Biochemist: A flat protein surface that mixes greasy patches, an exposed aromatic ring, lysines and an acid poses an awkward problem: a binder must bury enough nonpolar surface to hold on, yet stay compatible with the charges around it. Our case is peptide-methionine (S)-S-oxide reductase from Bacillaceae, possibly just one domain of it, facing a 67-residue minibinder.

Target sequence: MERAVFGASEFFSQKAFITCLRGIEYVQIGHLKGANVNIVEIWFNPWKISYKDLVELFFDLHDPTFREGQQFKNHSFIFFSNVNQLKVAKQKKNELKLIFKHEIITEITPVWEHFSSLEEIKLIL

Starting binder sequence: MSRRMSREEFRELKEFVIERFGPDSEAAQILLAQLGEQPAEPADELIRRVGRAFIRWMRRRLREAAR

A model of the two together, with the target as the first chain:
């Protein structure tokens, strides 16, 4: 069992769909108040669905080039739990840069110790 | 406890954090303080320490923006 953590407003609208995918154990939702973005924690079986598949789904379910006006607030996050996740996320973002007309704004950043309880993310921030 | 981070994994994380946050950032300094090519602490604990540095940075920015 492995976890993946993402942030994107449109991604949360797909919670019911994601929960029904083969290999998804459960989905937990939180909110990152400073970035005004929803955070999703996905627990998955890597033998049934890969982290790469989840990253592809993440990018498919929202616009990773969307900027709100001229603000620099990111609306797209990947929070990596291990270095393999970092490598996969970086590789996919680089691939998409070759396809999209606009900048891929997705922020890739490490998780912290409270990702089993996303309610604490809202309280901390 | 999880396993130790491999030398290759540590190099990748360090390069990423330095590029993203700069060599003088708290996150980068956590990694640069590790002696040798392989950190002794468990990989998941090291990543969480770097993540806490990110959260402190974000909280500071949010407070400055809120005025």
């Amino acid at each position: 069992m492995e976890r993946a953590v993402f942030g994107a407003s449109e991604f949360f609208s797909q919670k019911a769909f994601i929960t029904c995918l083969r290999g998804i154990e459960y989905v937990q939702i939180g909110h990152l108040k400073g970035a005004n973005v929803n955070i999703v924690e996905i627990w998955f079986n890597p033998w049934k669905i890969s982290y790469k598949d989840l990253v592809e789904l993440f990018f498919d379910l929202h616009d990773p080039t969307f900027r709100e006006g001229q603000q620099f607030k990111n609306h797209s996050f990947i929070f990596f739990s291990n270095v393999n996740q970092l490598k996969v996320a970086k590789q996919k973002k680089n691939e998409l840069k070759l396809i999209f007309k606009h900048e891929i704004i997705t922020e890739i950043t490490p998780v912290w110790e409270h990702f089993s309880s996303l309610e604490e993310i809202k309280l901390i921030l | 406890m999880s396993r130790r981070m491999s030398r290759e994994e540590f190099r990748e994380l360090k390069e990423f954090v330095i590029e993203r946050f700069g060599p003088d950032s708290e996150a980068a300094q956590i990694l640069l303080a590790q002696l040798g090519e392989q950190p002794a602490e468990p990989a998941d604990e090291l990543i969480r320490r770097v993540g806490r540095a990110f959260i402190r940075w974000m909280r500071r920015r949010l407070r400055e923006a809120a005025r």

What should we keep in mind about the evidence?

Structural biologist: Both the structures and the binding outcomes here are computed from models of the complex, not measured. In the starting model, binder helix 1 places Leu13 and Phe16 on target Phe80, with Phe16 also reaching Leu86, Lys90 and Ile108. Binder Arg20 pairs with target Glu107. Helix 3 covers the neighboring stretch from Asn82 to Trp112. Each variant is compared with the template, the best design so far.

Biochemist: Start with I47L + R59Q, both on helix 3. Ile47 sits on target Asn82, and Arg59 on target Ile124. Tighter, looser, or same binding?

Structural biologist: Looser, by prediction, so the template stays. The binder shifts, leaving Leu47 with only light contacts around Ser81 and Pro110, and Gln59 grazing Lys33 and Glu120. Weakened packing at both positions may explain the loss, but the pair cannot tell us which swap matters more.

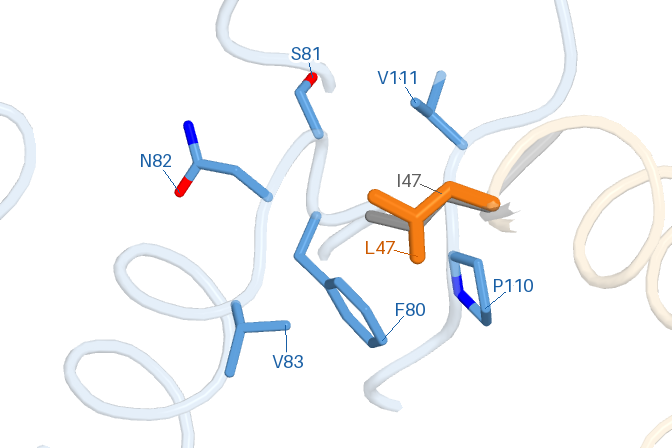
Close-up of I47L from the I47L + R59Q variant, with the old side chain gray, the new one orange and target residues including Phe80, Asn82 and Pro110 blue. In every panel, a dashed line is a polar contact in that particular model; the description keeps to bonds found in a majority of the models.

Biochemist: Then take I47L alone, with Arg59 retained. True or false: it binds the target less tightly than the template does?

Structural biologist: True, and the predicted drop is large. The template is kept. The model finds no dependable placement for this variant, so Ile47's contact with target Asn82 has no reliable replacement. Leucine is just as nonpolar as isoleucine, so hydrophobicity doesn't explain the result; side-chain shape might.

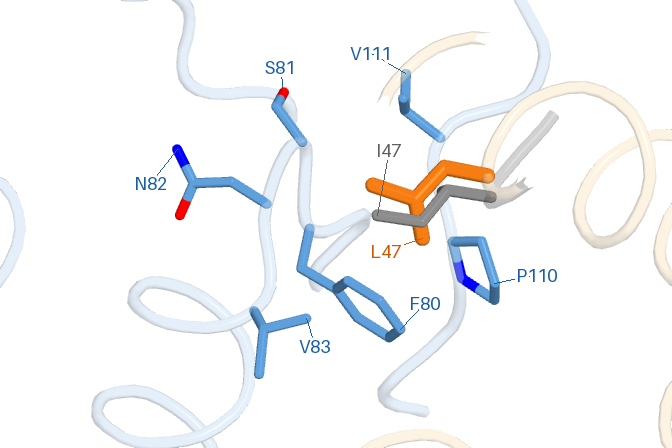
Close-up of I47L as a single swap, with target residues Phe80, Ser81, Asn82, Val83, Pro110 and Val111.

Biochemist: Next is R48K + G51A. On helix 3, Arg48 lies against target Trp112 and Glu113, while Gly51 lightly touches Pro110, Val111 and Trp112. How does the binder compare with the template now?

Structural biologist: It is predicted to bind far worse, and the template is unchanged. No trustworthy docked arrangement emerges. Lysine preserves the positive charge, so loss of charge is not the answer. Alanine's added bulk in a close-fitting spot is one possible cause, but the two swaps were not separated.

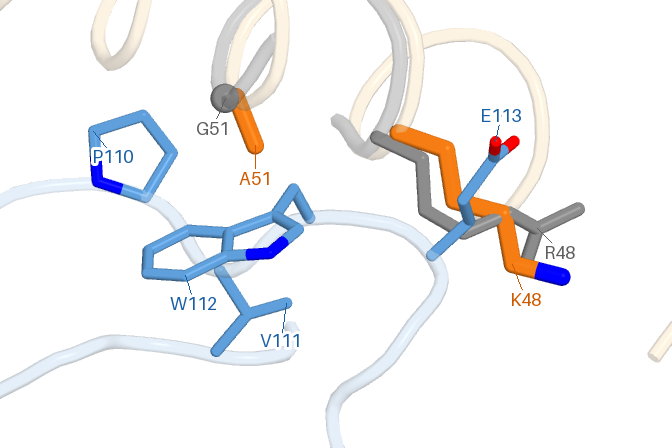
Close-up of R48K + G51A laid onto the earlier design's pose, with target residues Pro110, Val111, Trp112 and Glu113.

Biochemist: Over to helix 1, where Glu9 rests on target Val83. Can E9Q be regarded as beneficial for engagement?

Structural biologist: No, the prediction calls it inconsequential, and the template stays. Gln9 still covers Val83, although the binder shifts somewhat and its Met58 gains contact with target Ala35. Glutamine is close to glutamate in size and remains polar, so the negative charge seems dispensable here.

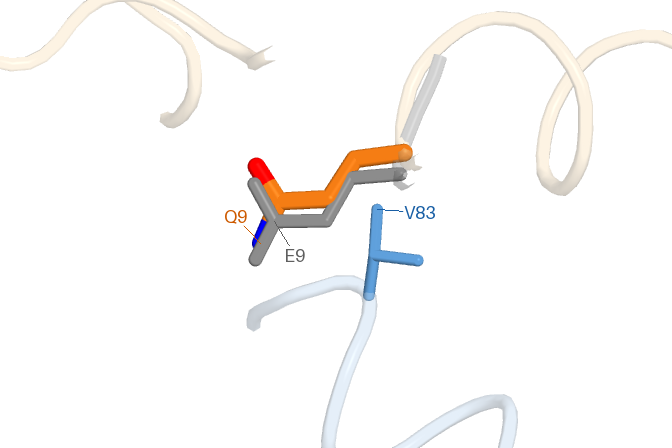
Close-up of E9Q beside target residue Val83.

Biochemist: Now I55K, which puts a charge on helix 3 where Ile55 packs against target Trp112. Does the variant bind less well than the template?

Structural biologist: No, it is predicted to bind better, and I55K is carried forward. Lys55 keeps the contact with Trp112, and neighboring Phe54 now reaches that ring too. Lysine has a long, partly nonpolar chain and a positive charge, both compatible with an aromatic surface, which may be why it suits this spot.

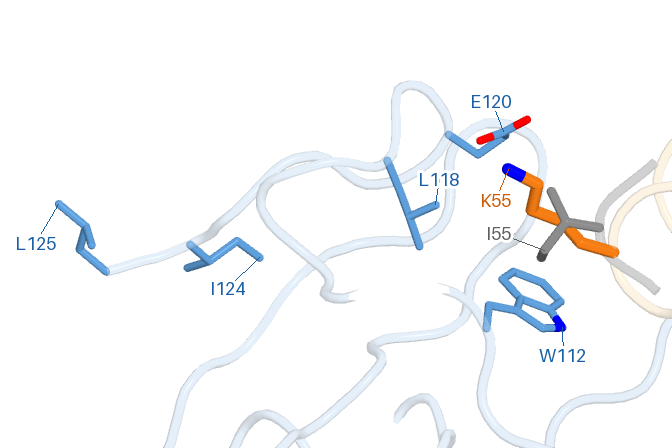
Close-up of I55K, with target residues Trp112, Leu118, Glu120, Ile124 and Leu125.

Biochemist: With Lys55 in place, return to Glu9 and make it greasy: E9L. Tighter, looser, or same?

Structural biologist: Looser, by a wide predicted margin, so the Lys55 template stands. A leucine might seem a natural partner for target Val83, yet the model no longer gives a reliable complex. Since glutamine was tolerated, the likelier problem is losing polarity at this position, though without a dependable pose that remains tentative.

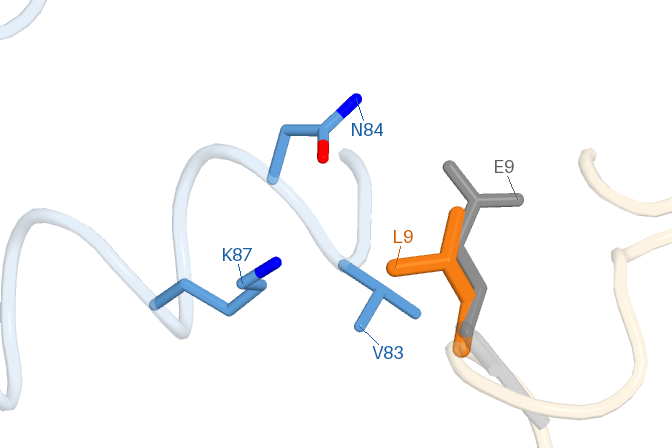
Close-up of E9L, with target residues Val83, Asn84 and Lys87.

Biochemist: Further along helix 1, Leu13 packs on target Phe80. True or false: L13S binds less tightly than the template?

Structural biologist: True; the predicted loss is large, and the swap is dropped. Ser13 has no dependable contact to report. Serine is small and polar, so it probably cannot replace the nonpolar surface that leucine offers Phe80.

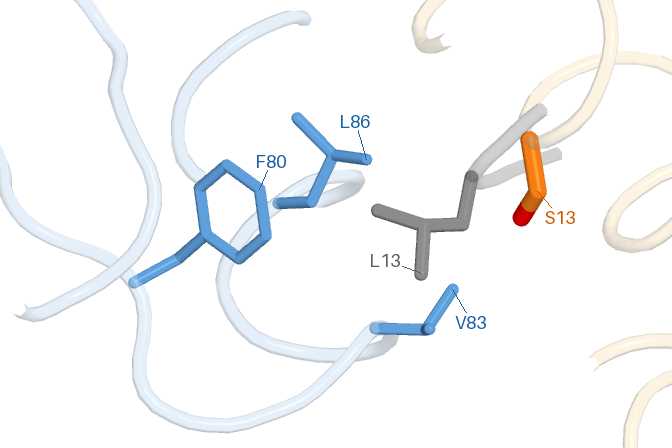
Close-up of L13S laid onto the earlier design's pose, with target residues Phe80, Val83 and Leu86.

Biochemist: What about F54I? In the template, Phe54 on helix 3 touches target Glu107, Thr109 and Trp112. How does the variant compare?

Structural biologist: It is expected to bind comparably, and the template does not change. Ile54 trades those contacts for packing on target Pro110, while binder Met58 moves onto Trp112. The new nonpolar contacts plausibly offset the lost ones, so an aromatic ring does not look essential at position 54.

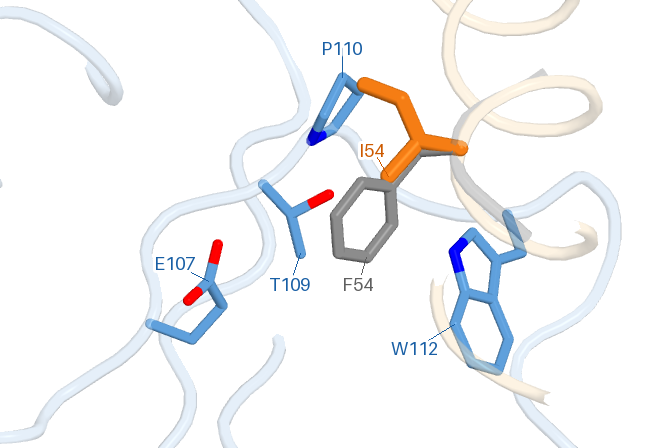
Close-up of F54I, with target residues Glu107, Thr109, Pro110 and Trp112.

Biochemist: Back to Leu13, this time with asparagine, which is closer to leucine in size. Can L13N be regarded as beneficial?

Structural biologist: No, it is predicted to be strongly detrimental, and the template stays. Again the model yields no reliable arrangement. Serine and asparagine differ in size but are both polar, which points to Leu13's nonpolar character as the feature needed against Phe80.

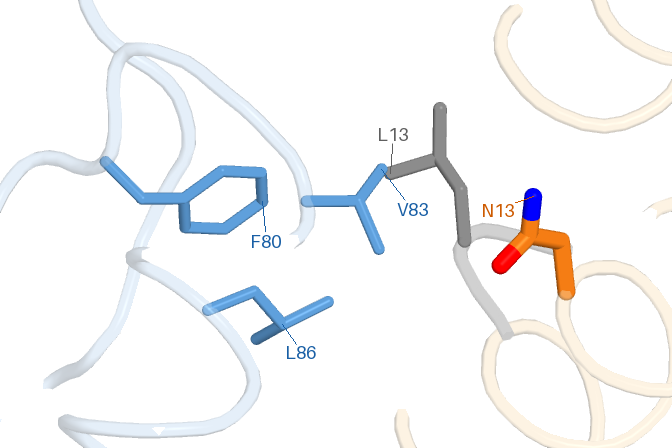
Close-up of L13N laid onto the earlier design's pose, with target residues Phe80, Val83 and Leu86.

Biochemist: Consider M58F. Met58, on helix 3, only brushes target Phe77 and Trp112 in the template. Does phenylalanine bind less well?

Structural biologist: No, the prediction is better binding, and M58F joins I55K in the template. Phe58 packs firmly on target Leu32, Phe77 and Trp112, although Phe54 gives up its contact with Trp112. The likely gain is a broad aromatic side chain meeting a largely nonpolar, aromatic patch.

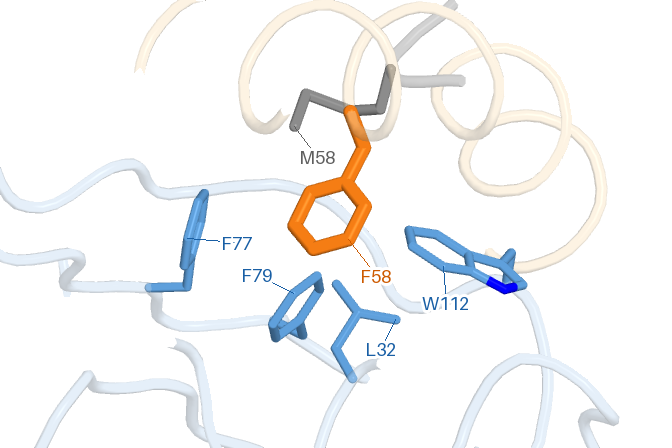
Close-up of M58F, with target residues Leu32, Phe77, Phe79 and Trp112.

Biochemist: Now two acids at once on helix 3: W57D + L62E. Trp57 lies on target Glu107, and Leu62 on target Ala35. Tighter, looser, or same?

Structural biologist: Tighter, by prediction, so both swaps enter the template. Asp57 makes no lasting target contact, and Glu62 only skims Phe72, Lys73 and Asn74. Phe58 gains Glu107 but loses Leu32. Those contacts do not clearly explain the improvement, and the swaps came together, so neither earns separate credit.

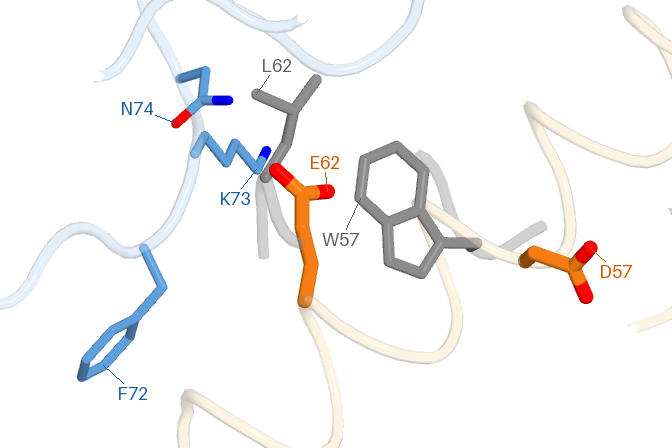
Close-up of W57D + L62E with the old binder laid onto the new pose, showing target residues Phe72, Lys73 and Asn74.

Biochemist: Position 47 deserves another look in this changed background. In I47L + R59A, Ile47 starts out on target Ser81 and Asn82, while Arg59 barely meets Leu32. True or false: the variant binds less tightly?

Structural biologist: False; predicted binding is roughly equal, and the template is retained. Leu47 spreads light contacts over Phe80, Ser81, Asn82 and Pro110, and Ala59 touches nothing consistently. Arg59 had little contact to lose, which fits the small effect.

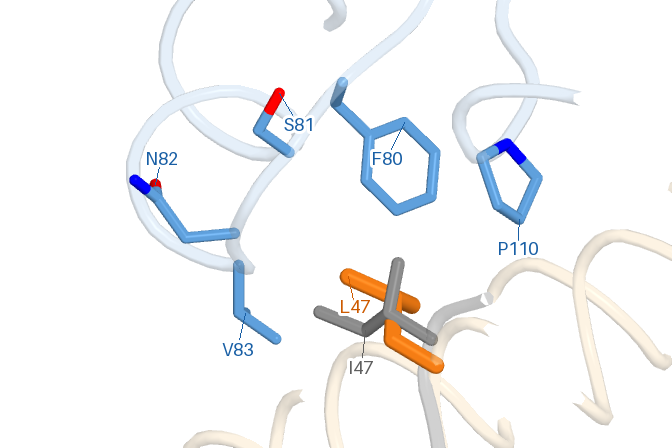
Close-up of I47L from the I47L + R59A variant, with target residues Phe80, Ser81, Asn82, Val83 and Pro110.

Biochemist: Position 54 accepted isoleucine. Following F54D, which replaces a ring resting on target Thr109 and Pro110, how does the binder compare with the template?

Structural biologist: Much worse, according to the prediction, and the template stays. The binder moves, Asp54 ends up grazing target Ser13 and Gln14, and Phe58 loses Glu107. A small, charged side chain probably cannot supply the nonpolar packing that both phenylalanine and isoleucine provide.

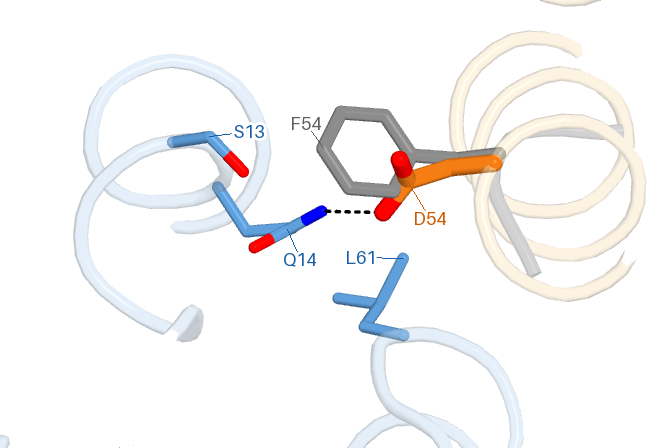
Close-up of F54D with the old binder laid onto the new pose, showing target residues Ser13, Gln14 and Leu61.

Biochemist: Can I47L on its own be regarded as beneficial in the present template?

Structural biologist: No, it is predicted to be inconsequential, so Ile47 stays. Leucine swaps firmer packing on Ser81 and Asn82 for lighter, wider contact that includes Phe80 and Pro110. The same swap was very damaging in the starting design, so its effect depends on the background; the contacts do not show why.

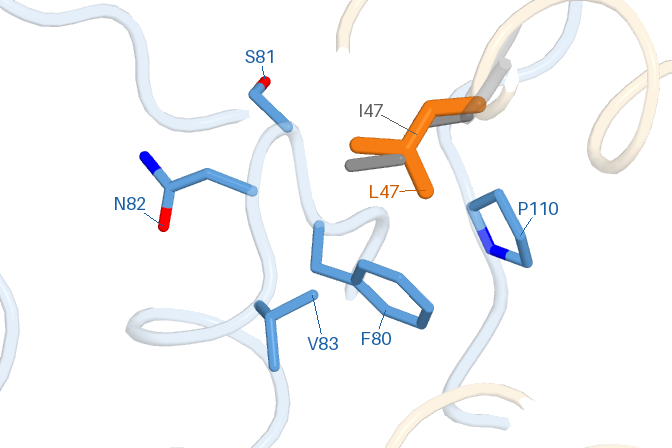
Close-up of I47L alone in the later template, with target residues Phe80, Ser81, Asn82, Val83 and Pro110.

Biochemist: Add a change in the loop before helix 1: S2P + I47L. Ser2 has no lasting target contact. Does this variant bind less well?

Structural biologist: No, just as well by prediction, and the template is unchanged. Pro2 also stays clear of the target. Leu47 packs on Ser81 and Pro110, while binder Glu12 gains Val83 and a salt bridge with Lys90. Those extra contacts bring no predicted advantage, and the reason isn't evident.

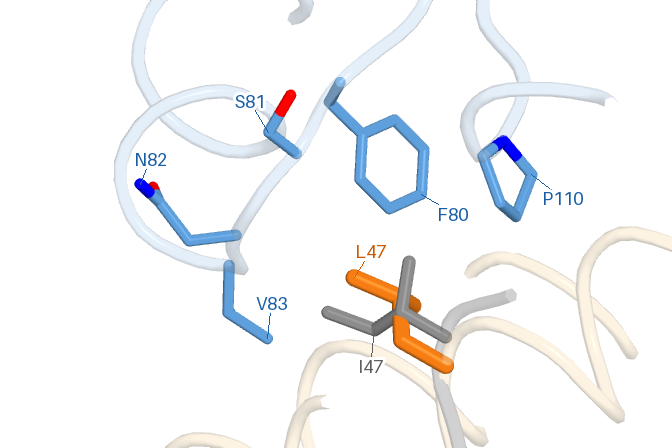
Close-up of I47L from the S2P + I47L variant, with target residues Phe80, Ser81, Asn82, Val83 and Pro110.

Biochemist: In the same loop, R3K exchanges one positive residue for another, at a site without steady target contact. Tighter, looser, or same?

Structural biologist: Same, by prediction, and Arg3 is kept. Lys3 does not engage the target either, though Glu12 picks up Val83. With charge preserved and no direct contact at stake, a neutral result is reasonable.

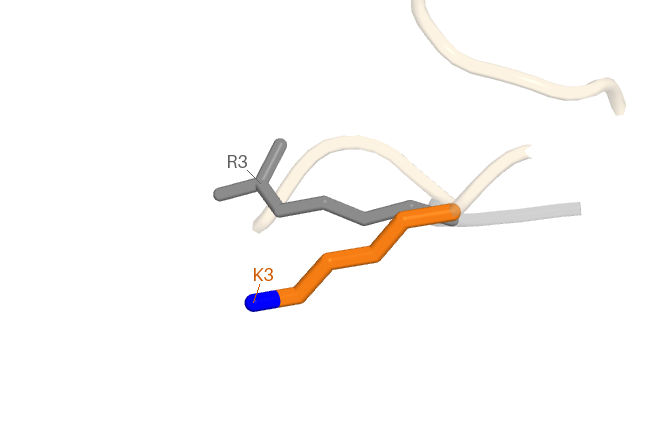
Close-up of R3K, where no target residue is close enough to be drawn.

Biochemist: So which design comes out on top?

Structural biologist: The one combining I55K, M58F and W57D + L62E, predicted to bind far better than the starting binder.

Best design sequence: MSRRMSREEFRELKEFVIERFGPDSEAAQILLAQLGEQPAEPADELIRRVGRAFKRDFRRREREAAR

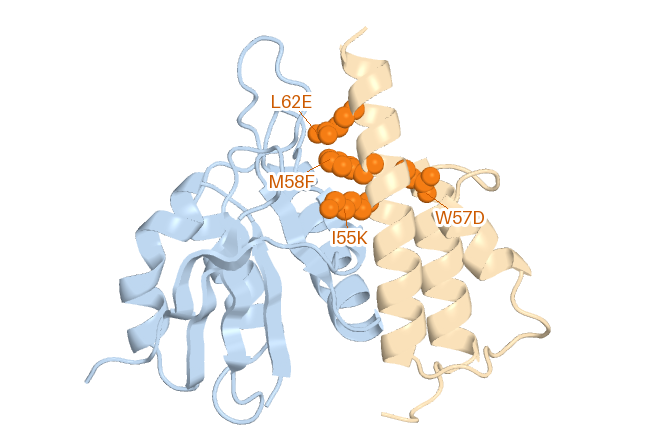
The whole complex, with the target pale blue, the binder pale orange and the side chains that differ from the start shown as orange spheres.

Biochemist: What does this target want from a binder?

Structural biologist: The predictions favor a nonpolar core with polar residues at selected places around it. On helix 1, keep Leu13 against target Phe80; both polar replacements fail badly. Phe16 spans Phe80, Leu86, Lys90 and Ile108, and Arg20 pairs with Glu107. Those two look valuable from their contacts, but neither was varied. Position 9 should stay polar: glutamate and glutamine serve equally, whereas leucine does not.

On helix 3, position 54 needs a sizable nonpolar side chain, either phenylalanine or isoleucine, and should not be aspartate. Lysine is favored over isoleucine at 55 beside Trp112, and phenylalanine over methionine at 58, where it meets Phe77, Glu107 and Trp112. Acids at 57 and 62 help as a pair, with their individual shares unknown.

Biochemist: And where is caution due?

Structural biologist: Isoleucine is the safer choice at 47, since leucine is neutral only in the later background. Avoid changing Arg48 and Gly51 together, because that pair fails and the culprit is unresolved. The loop swaps at 2 and 3 bring no predicted gain, so effort is better spent on the helix faces that meet the target.